# Reshaping an antibody Fv against a Confluentibacter sorting domain

The starting design is an antibody Fv with no settled position on its target, the secretion system C-terminal sorting domain-containing protein of Confluentibacter flavum. All structures and binding outcomes here are computational predictions, not measured results.

Target sequence: MVLKFGQVFEEINISIVNSMGQKIYNTTFNFSDAVTFGIGNASKGLYFVTVNTNTAETATLKFIKN

Starting Fv: VH: EVQLQESGPSLVKPSQTLSLTCSVTGVSITSDVANWIRKFPGNKFEYMGYIYSPDNIYYNPSLKSRISFTRDTSKNQFYLKLNSVTTEDTATYYCAIGQRRIWGAGTTVTVSS VL: DVVMTQSPVSLPVSLGDQASISCRSSQSLLFVTGNNFLHWFLQKPGQSPKLLIYKASNLDSGVPDRFSGSGSGTDFTFKISRVEAEDLGVYFCFQTYQRPLTFGGGTKLEIK

The two are predicted to dock like this:
Amino acid sequence: MVLKFGQVFEEINISIVNSMGQKIYNTTFNFSDAVTFGIGNASKGLYFVTVNTNTAETATLKFIKN
Amino acid sequence: EVQLQESGPSLVKPSQTLSLTCSVTGVSITSDVANWIRKFPGNKFEYMGYIYSPDNIYYNPSLKSRISFTRDTSKNQFYLKLNSVTTEDTATYYCAIGQRRIWGAGTTVTVSS
Amino acid sequence: DVVMTQSPVSLPVSLGDQASISCRSSQSLLFVTGNNFLHWFLQKPGQSPKLLIYKASNLDSGVPDRFSGSGSGTDFTFKISRVEAEDLGVYFCFQTYQRPLTFGGGTKLEIK
């Protein structure tokens, strides 16, 4: 999965939880305007991707792995 | 070794456009965010913004209507234009790269009639 | 904008003294990763600014270990354990947590 932001952030944190709220992925990217990540080893189902940037902005994306 | 050097006029009249050049050696300007910062008399710094690419530019909102950034990757230079200057734009102007770790020595611009 | 308040404005010292400089922000600079986006630099007359401390407590490459930084959230401290003549100049904090980037007003370190 690739997210493009249209601006450079000093730090971007990506956190992914499954439908039970278990954190299955957490990584940080530095000085980036785009990030690439995936959950290729995770089981099929519903996931929630939380994106945090160092400008105090946050977004949560709903994701279905088939 | 990475080096930055600011160049441009030292004196500009009110209402004119200030144009500055930052010349970079030792690293490509496309590898990092290229910043402009100014220091007013009295040790007051103001972040002016950055250019990362033609489609990824940030301007400080306090300057947004008057300021523009461009670059020339073939010359490894990036540029500042500040329109409609007043005496309040009198400052030392710096360029910076490397996540603001590497700065030029600055160029002092006086706005005076 | 995040307001950065730095104190003192002037810090007269004798060589060999410890120096301590305070920086406060109007908003927390602490990110979810545990990093604080607060940095310290020194500017000597006629010279380029030189980064000393990044992310509150990390020494930049080549900076002597007599320099240190601490603090989190809104309150930050910069220290020199033993002042040397080469340390004289104006010290600034600045934050990169929120745009526009903003700076403290500076602290002039000078000999008594």

HC and LC mark the binder's heavy and light chains, each numbered sequentially rather than by an antibody scheme. Every variant is made from and compared with the parent, the best design up to that point.

## CDR-H2 and the light-chain loops

The first variant, HC Asn56→Leu + LC Phe31→Lys + LC Gln98→Thr + LC Arg99→Tyr, is disfavored by the calculation. It moves a positive charge from CDR-L3 to CDR-L1 and makes CDR-H2 greasier. Neither it nor the parent docks reliably, so contacts cannot explain the result.

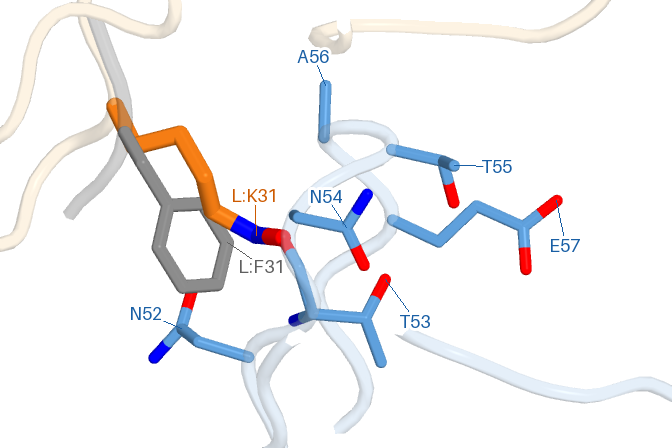
LC Phe31→Lys near target Asn52 through Glu57, with the old binder laid onto the new pose; in the close-ups the old side chain is gray, the new one orange and the target blue. In every panel, a dashed line is a polar contact in that particular model; the text follows the consensus of the predictions, so the two can differ.

The calculation disfavors HC Asn56→Met + LC Phe31→Val + LC Thr33→Ser + LC Thr96→Ile. Two polar side chains turn hydrophobic and CDR-L1 loses a ring, but with the placement still uncertain, no one substitution can be blamed.

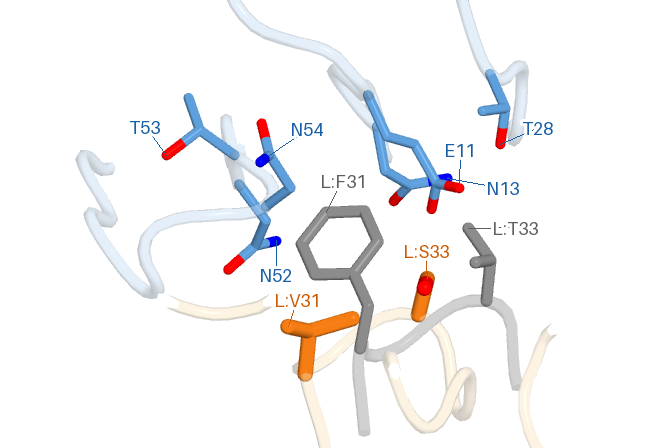
LC Phe31→Val and LC Thr33→Ser with target Glu11, Asn13, Thr28 and Asn52 through Asn54.

HC Asp55→Glu + LC Thr33→Ser + LC Asp60→Gln + LC Arg99→Tyr leaves the prediction essentially unchanged, and the parent stays. Two substitutions are conservative, and the others remove opposite charges, in CDR-L2 and CDR-L3. No defined interface emerges.

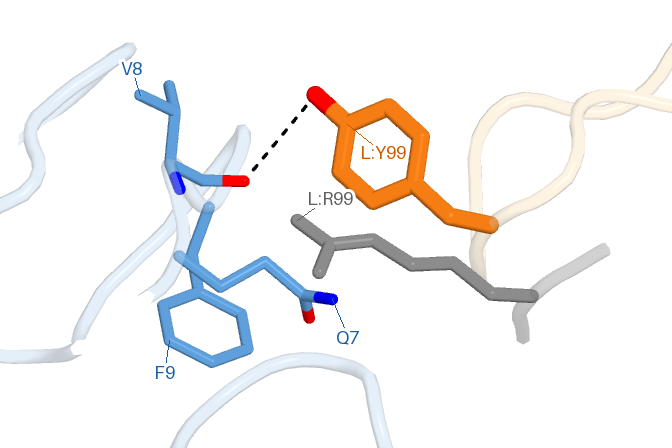
LC Arg99→Tyr with target Gln7, Val8 and Phe9.

LC Val32→Gly + LC Phe37→Ile + LC Thr96→Asn + LC Tyr97→Met is disfavored. Stripping two aromatics from CDR-L1 and CDR-L3 may remove useful packing surface, though there are no dependable contacts to confirm it.

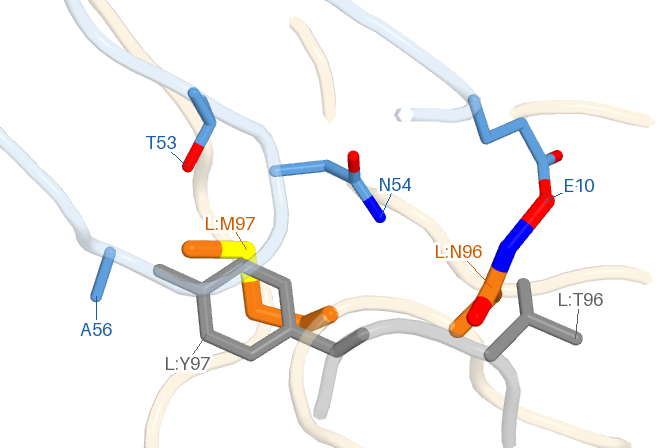
LC Tyr97→Met and LC Thr96→Asn with target Glu10, Thr53, Asn54 and Ala56.

## HC position 52 and CDR-L1

On its own, HC Tyr52→Leu is disfavored by the calculation. Leucine keeps hydrophobic bulk in CDR-H2 but gives up the flat ring and hydroxyl. The Fv remains unplaced, so which feature matters is unclear.

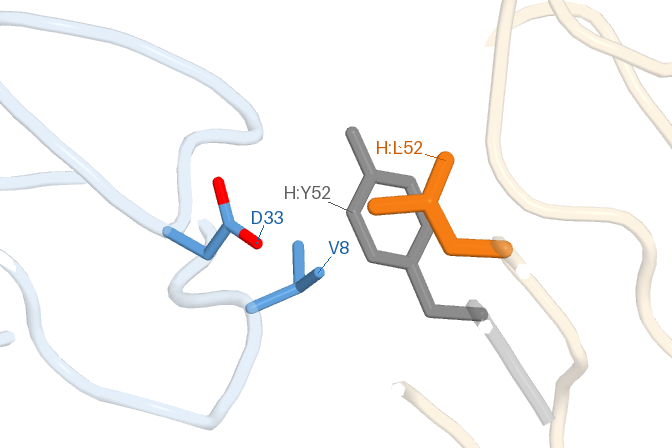
HC Tyr52→Leu with target Val8 and Asp33.

The calculation goes against LC Thr33→Asp, another single substitution. An added carboxylate in CDR-L1 could be unwelcome near the target's acidic residues, but without a trustworthy pose that is a guess.

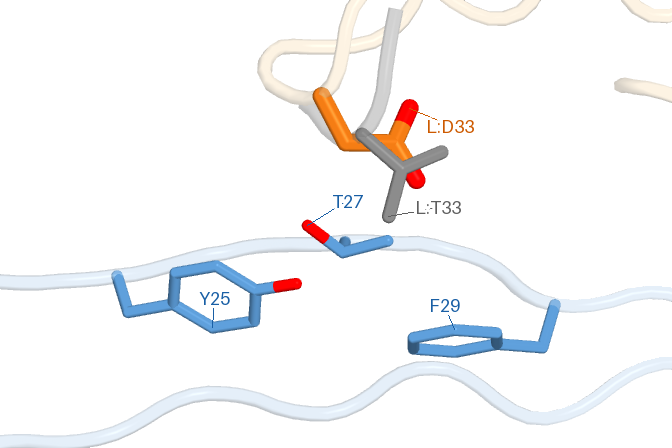
LC Thr33→Asp near target Tyr25, Thr27 and Phe29, with the old binder laid onto the new pose.

HC Tyr52→Gly, which removes the side chain altogether, is disfavored. Again no contacts can be assigned. Taken with the leucine result, it suggests that tyrosine offers something that neither aliphatic bulk nor extra room replaces.

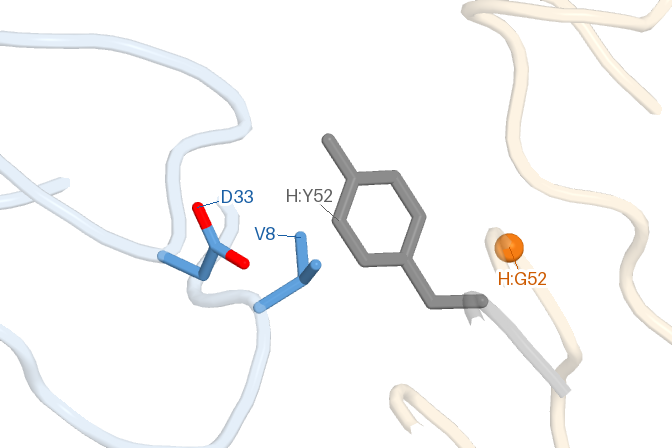
HC Tyr52→Gly with target Val8 and Asp33.

For LC Phe31→Trp + LC Val32→Ala, the calculation prefers the parent. The pair enlarges one CDR-L1 side chain and shrinks its neighbor, and the docking stays too uncertain to say why that costs.

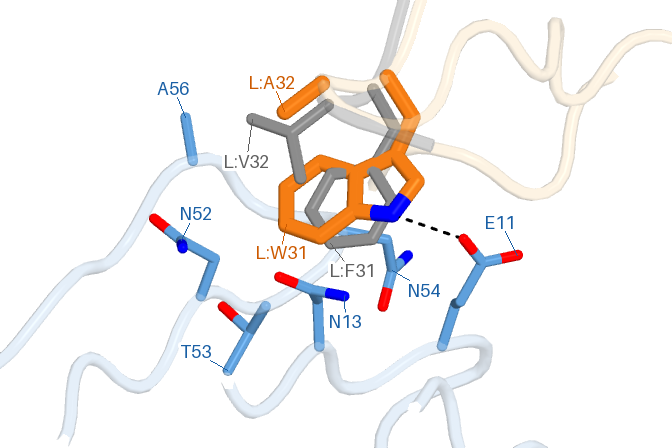
LC Phe31→Trp and LC Val32→Ala with target Glu11, Asn13, Asn52 through Asn54 and Ala56.

HC Arg100→Lys + LC Val32→Asp + LC Phe37→His + LC Gln98→Met comes out disfavored. CDR-H3 keeps its charge while two hydrophobic CDR-L1 positions become polar. There is no resolved interface against which to separate these effects.

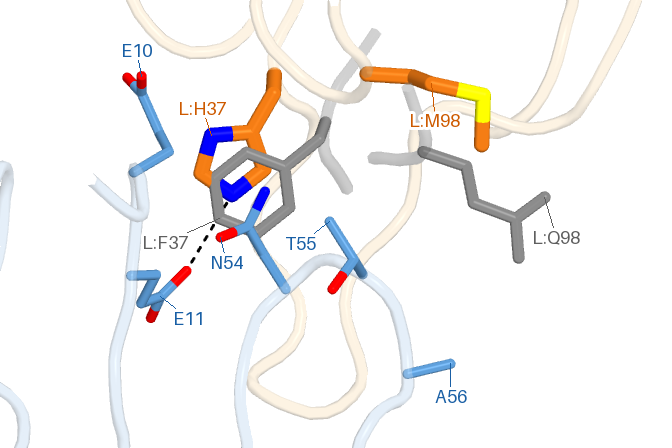
LC Phe37→His and LC Gln98→Met with target Glu10, Glu11 and Asn54 through Ala56.

## HC position 56 and the surrounding loops

HC Asn56→Ser + LC Arg99→His is favored by the calculation, and both substitutions pass into the new parent. The Fv now takes a defined position, with CDR-H2 at the target's Gly6–Phe9 loop and the light chain over target Glu10, Glu11 and the turn around Asn54. HC Ser56 only grazes target Gly6, Gln7, Val8 and Asp33, and LC His99 just brushes target Val8. Such light contacts suggest that the shorter side chains remove an obstacle, though the credit cannot be divided between them.

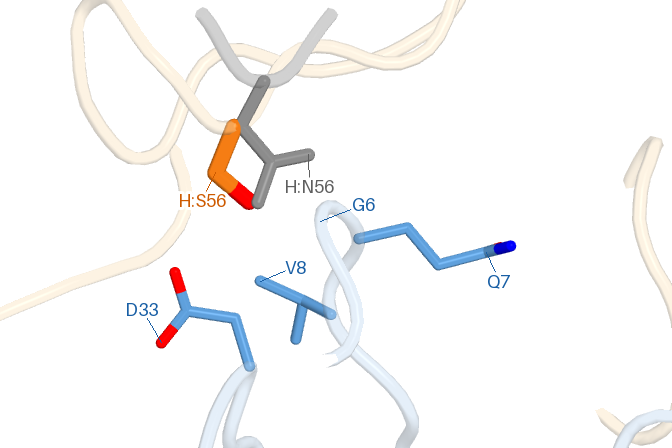
HC Asn56→Ser with target Gly6, Gln7, Val8 and Asp33.

Against this parent, HC Ser56→Asn + HC Gly98→Ile + HC Arg100→Lys + LC Thr33→Ser is disfavored. The pose dissolves, taking with it the HC Arg100 salt bridge to target Glu10 and the LC Thr33 hydrogen bond to target Glu11. Restoring asparagine may crowd the target loop, but isoleucine could equally distort CDR-H3, where HC Gly98 makes no lasting target contact.

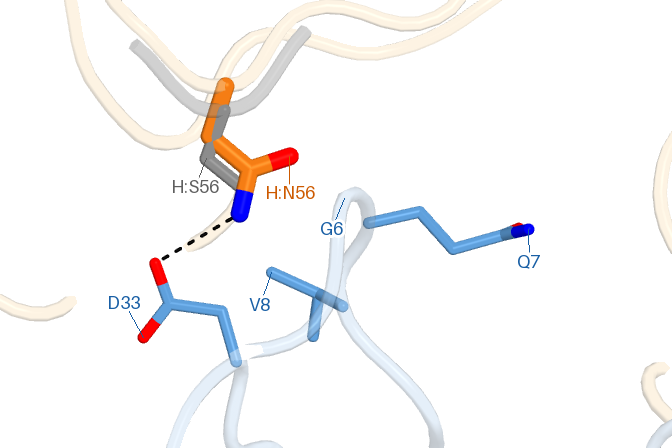
HC Ser56→Asn with target Gly6, Gln7, Val8 and Asp33.

The calculation strongly disfavors HC Tyr52→Met + HC Ser56→Arg + LC Phe31→Trp + LC Phe37→Leu. In the parent, HC Tyr52 rests against target Val8 and Asp33. LC Phe31 covers target Glu11, Asn13 and Asn52 through Asn54, while LC Phe37 lies on target Glu10, Glu11 and Asn54. Replacing all three rings and putting a long arginine beside the target loop probably spoils the fit on both sides, and no reliable pose survives.

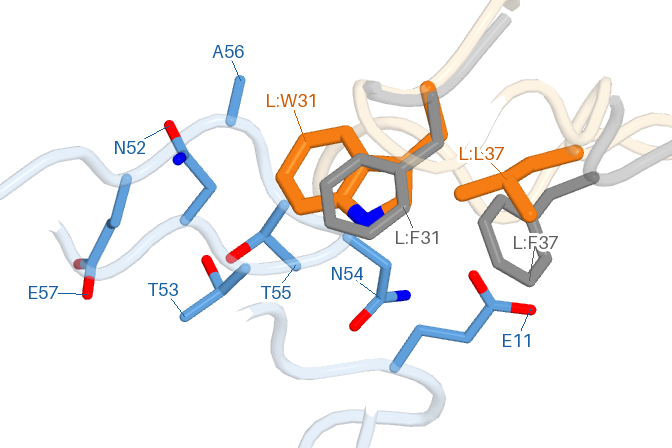
LC Phe31→Trp and LC Phe37→Leu with target Glu11 and Asn52 through Glu57.

HC Gln99→Val + LC Phe31→His + LC Lys55→Tyr + LC Tyr97→His is disfavored by a wide margin. All four positions touch the target in the parent. HC Gln99 leans on the target's Phe31, LC Phe31 supplies its broad packing, and LC Lys55 forms a salt bridge with target Glu11. LC Tyr97 lies against target Ala56 and bonds to target Asn54 through its own backbone. The variant no longer docks convincingly, and losing the lysine's charge is one plausible cause among several.

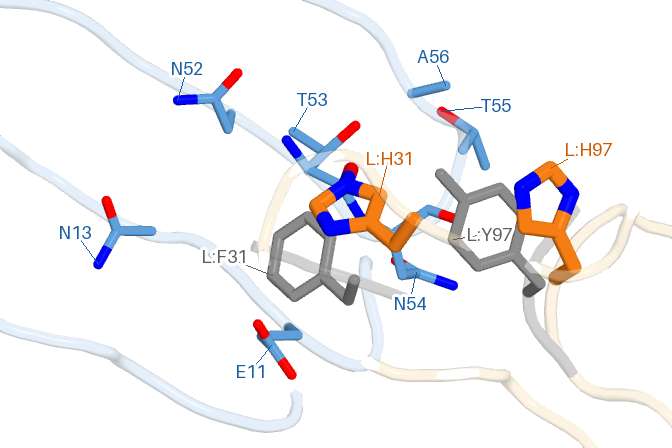
LC Phe31→His and LC Tyr97→His with target Glu11, Asn13 and Asn52 through Ala56.

With HC Ser56→Asn + LC Thr33→Ser + LC Gln98→Ser + LC His99→Leu, the calculation favors keeping the parent. LC Gln98 and LC His99 only skim target Thr55 and Val8, respectively, and serine retains the hydroxyl that LC Thr33 offers target Glu11, yet the pose is lost. Changing both residues that arrived with the defined pose may be responsible, although neither is tested alone.

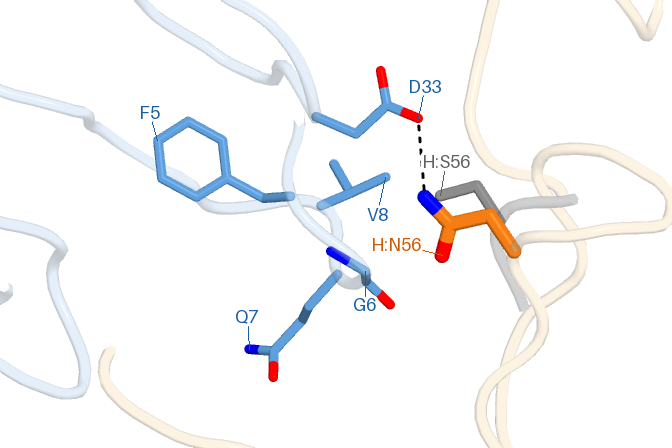
HC Ser56→Asn with target Phe5 through Val8 and Asp33.

## CDR-L3 and the loops flanking it

LC Thr96→Pro is disfavored by the calculation. The threonine sits against target Glu10 and hydrogen-bonds to it, while its backbone bonds to target Asn54. Proline has neither a hydroxyl nor a backbone NH, and it restricts the shape of CDR-L3. Any of these could explain why the placement becomes uncertain.

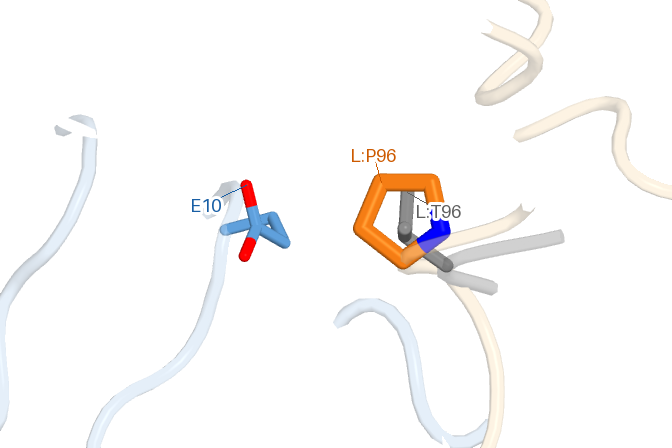
LC Thr96→Pro with target Glu10.

The calculation comes down heavily against HC Tyr50→Val + LC Asn35→His. HC Tyr50 contacts target Val8 and hydrogen-bonds to its backbone, and LC Asn35 hydrogen-bonds to target Glu11. Valine cannot supply the first bond, and histidine may have the wrong geometry for the second. The pose is lost, perhaps because each chain gives up a polar anchor.

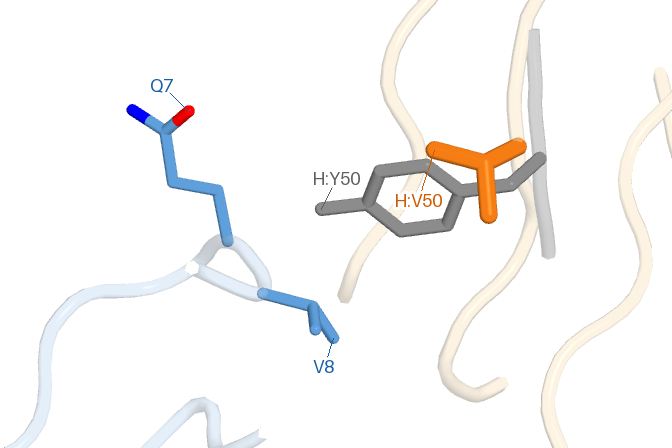
HC Tyr50→Val near target Gln7 and Val8, with the variant laid onto the parent's pose.

LC Tyr97→Arg is favored by the calculation and is carried forward. The tyrosine's packing against target Ala56 and its main-chain bond to target Asn54 give way to a hydrogen bond from arginine to the Asn54 backbone. The heavy chain adjusts too. HC Tyr50 leaves target Val8 to contact and hydrogen-bond with target Gln7, HC Tyr52 gains a bond to target Asp33, and HC Arg100 loses its salt bridge to target Glu10. A long, flexible donor seems to suit this turn's backbone. Its charge may also suit the acidic surface, though it forms no salt bridge.

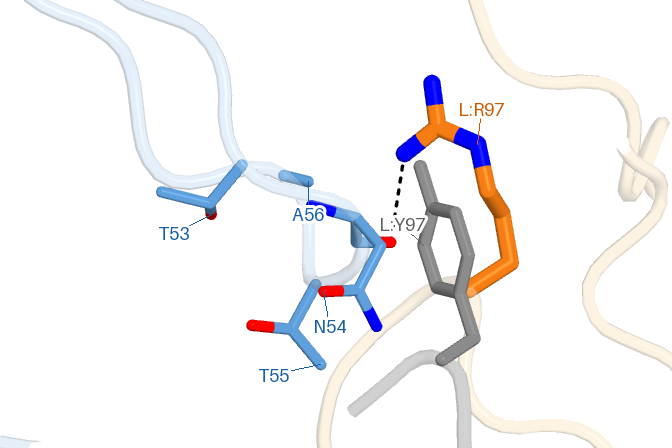
LC Tyr97→Arg with target Thr53 through Ala56.

The calculation favors HC Val33→Tyr + HC Gly98→Asn + HC Arg100→Leu + LC Thr33→Ser, and all four are kept. In CDR-H1, where valine scarcely reaches target Gln7 and Val8, tyrosine lies against both and hydrogen-bonds to Gln7 and the Val8 backbone. HC positions 98 and 100 make no persistent target contact before or after. LC Ser33 preserves the threonine's bond to target Glu11 and its contact with target Thr28.

Nearby, HC Ser56 gains a bond to target Gln7, and LC Asn35 settles against target Glu11. HC Tyr52 trades its Val8 packing and Asp33 bond for a bond to the target's Val8 backbone, and HC Tyr50 stops packing against Gln7. The new tyrosine is the likeliest source of the gain, but no variant isolates it.

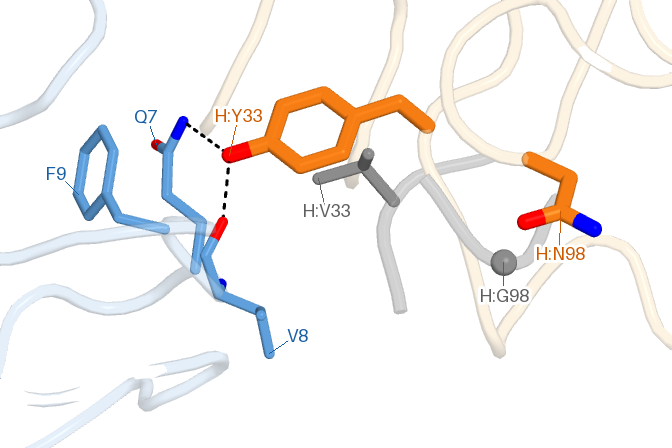
HC Val33→Tyr and HC Gly98→Asn with target Gln7, Val8 and Phe9.

## The resulting complex

This last variant is the best overall. The calculation favors it greatly over the start, although its interface is predicted with only moderate confidence. It carries HC Val33→Tyr + HC Asn56→Ser + HC Gly98→Asn + HC Arg100→Leu + LC Thr33→Ser + LC Tyr97→Arg + LC Arg99→His.

Final Fv: VH: EVQLQESGPSLVKPSQTLSLTCSVTGVSITSDYANWIRKFPGNKFEYMGYIYSPDSIYYNPSLKSRISFTRDTSKNQFYLKLNSVTTEDTATYYCAINQLRIWGAGTTVTVSS VL: DVVMTQSPVSLPVSLGDQASISCRSSQSLLFVSGNNFLHWFLQKPGQSPKLLIYKASNLDSGVPDRFSGSGSGTDFTFKISRVEAEDLGVYFCFQTRQHPLTFGGGTKLEIK

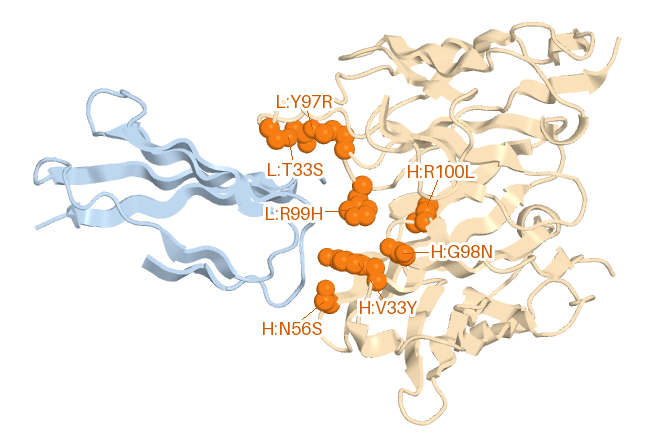
The whole final complex, with the target pale blue, the binder pale orange and side chains that differ from the start as orange spheres.

## What the target wants

At the target's Gln7–Val8 loop, the predictions favor side chains that can both pack and hydrogen-bond. HC Tyr33, Tyr50 and Tyr52 fill that role, with a small HC Ser56 beside them.

At target Glu10 and Glu11, they favor a positive charge and compact donors. LC Lys55 forms salt bridges with both glutamates, while LC Ser33 and Asn35 bond to Glu11. LC Phe31 and Phe37 spread their rings from this acidic patch to target Asn54, and LC Val32 covers target Asn13.

At the target's Asn54–Ala56 turn, backbone hydrogen bonding is favored. The LC Thr96 main chain bonds to Asn54, LC Arg97 bonds to the backbones of Asn54 and Ala56, and LC His99 rests on Thr55.

The single substitutions argue against leucine or glycine at HC 52, aspartate at LC 33 and proline at LC 96. Less directly, since the evidence comes from combined changes, the predictions discourage side chains larger than serine at HC 56 and the replacement of HC Tyr50, LC Asn35, LC Lys55 or either CDR-L1 phenylalanine.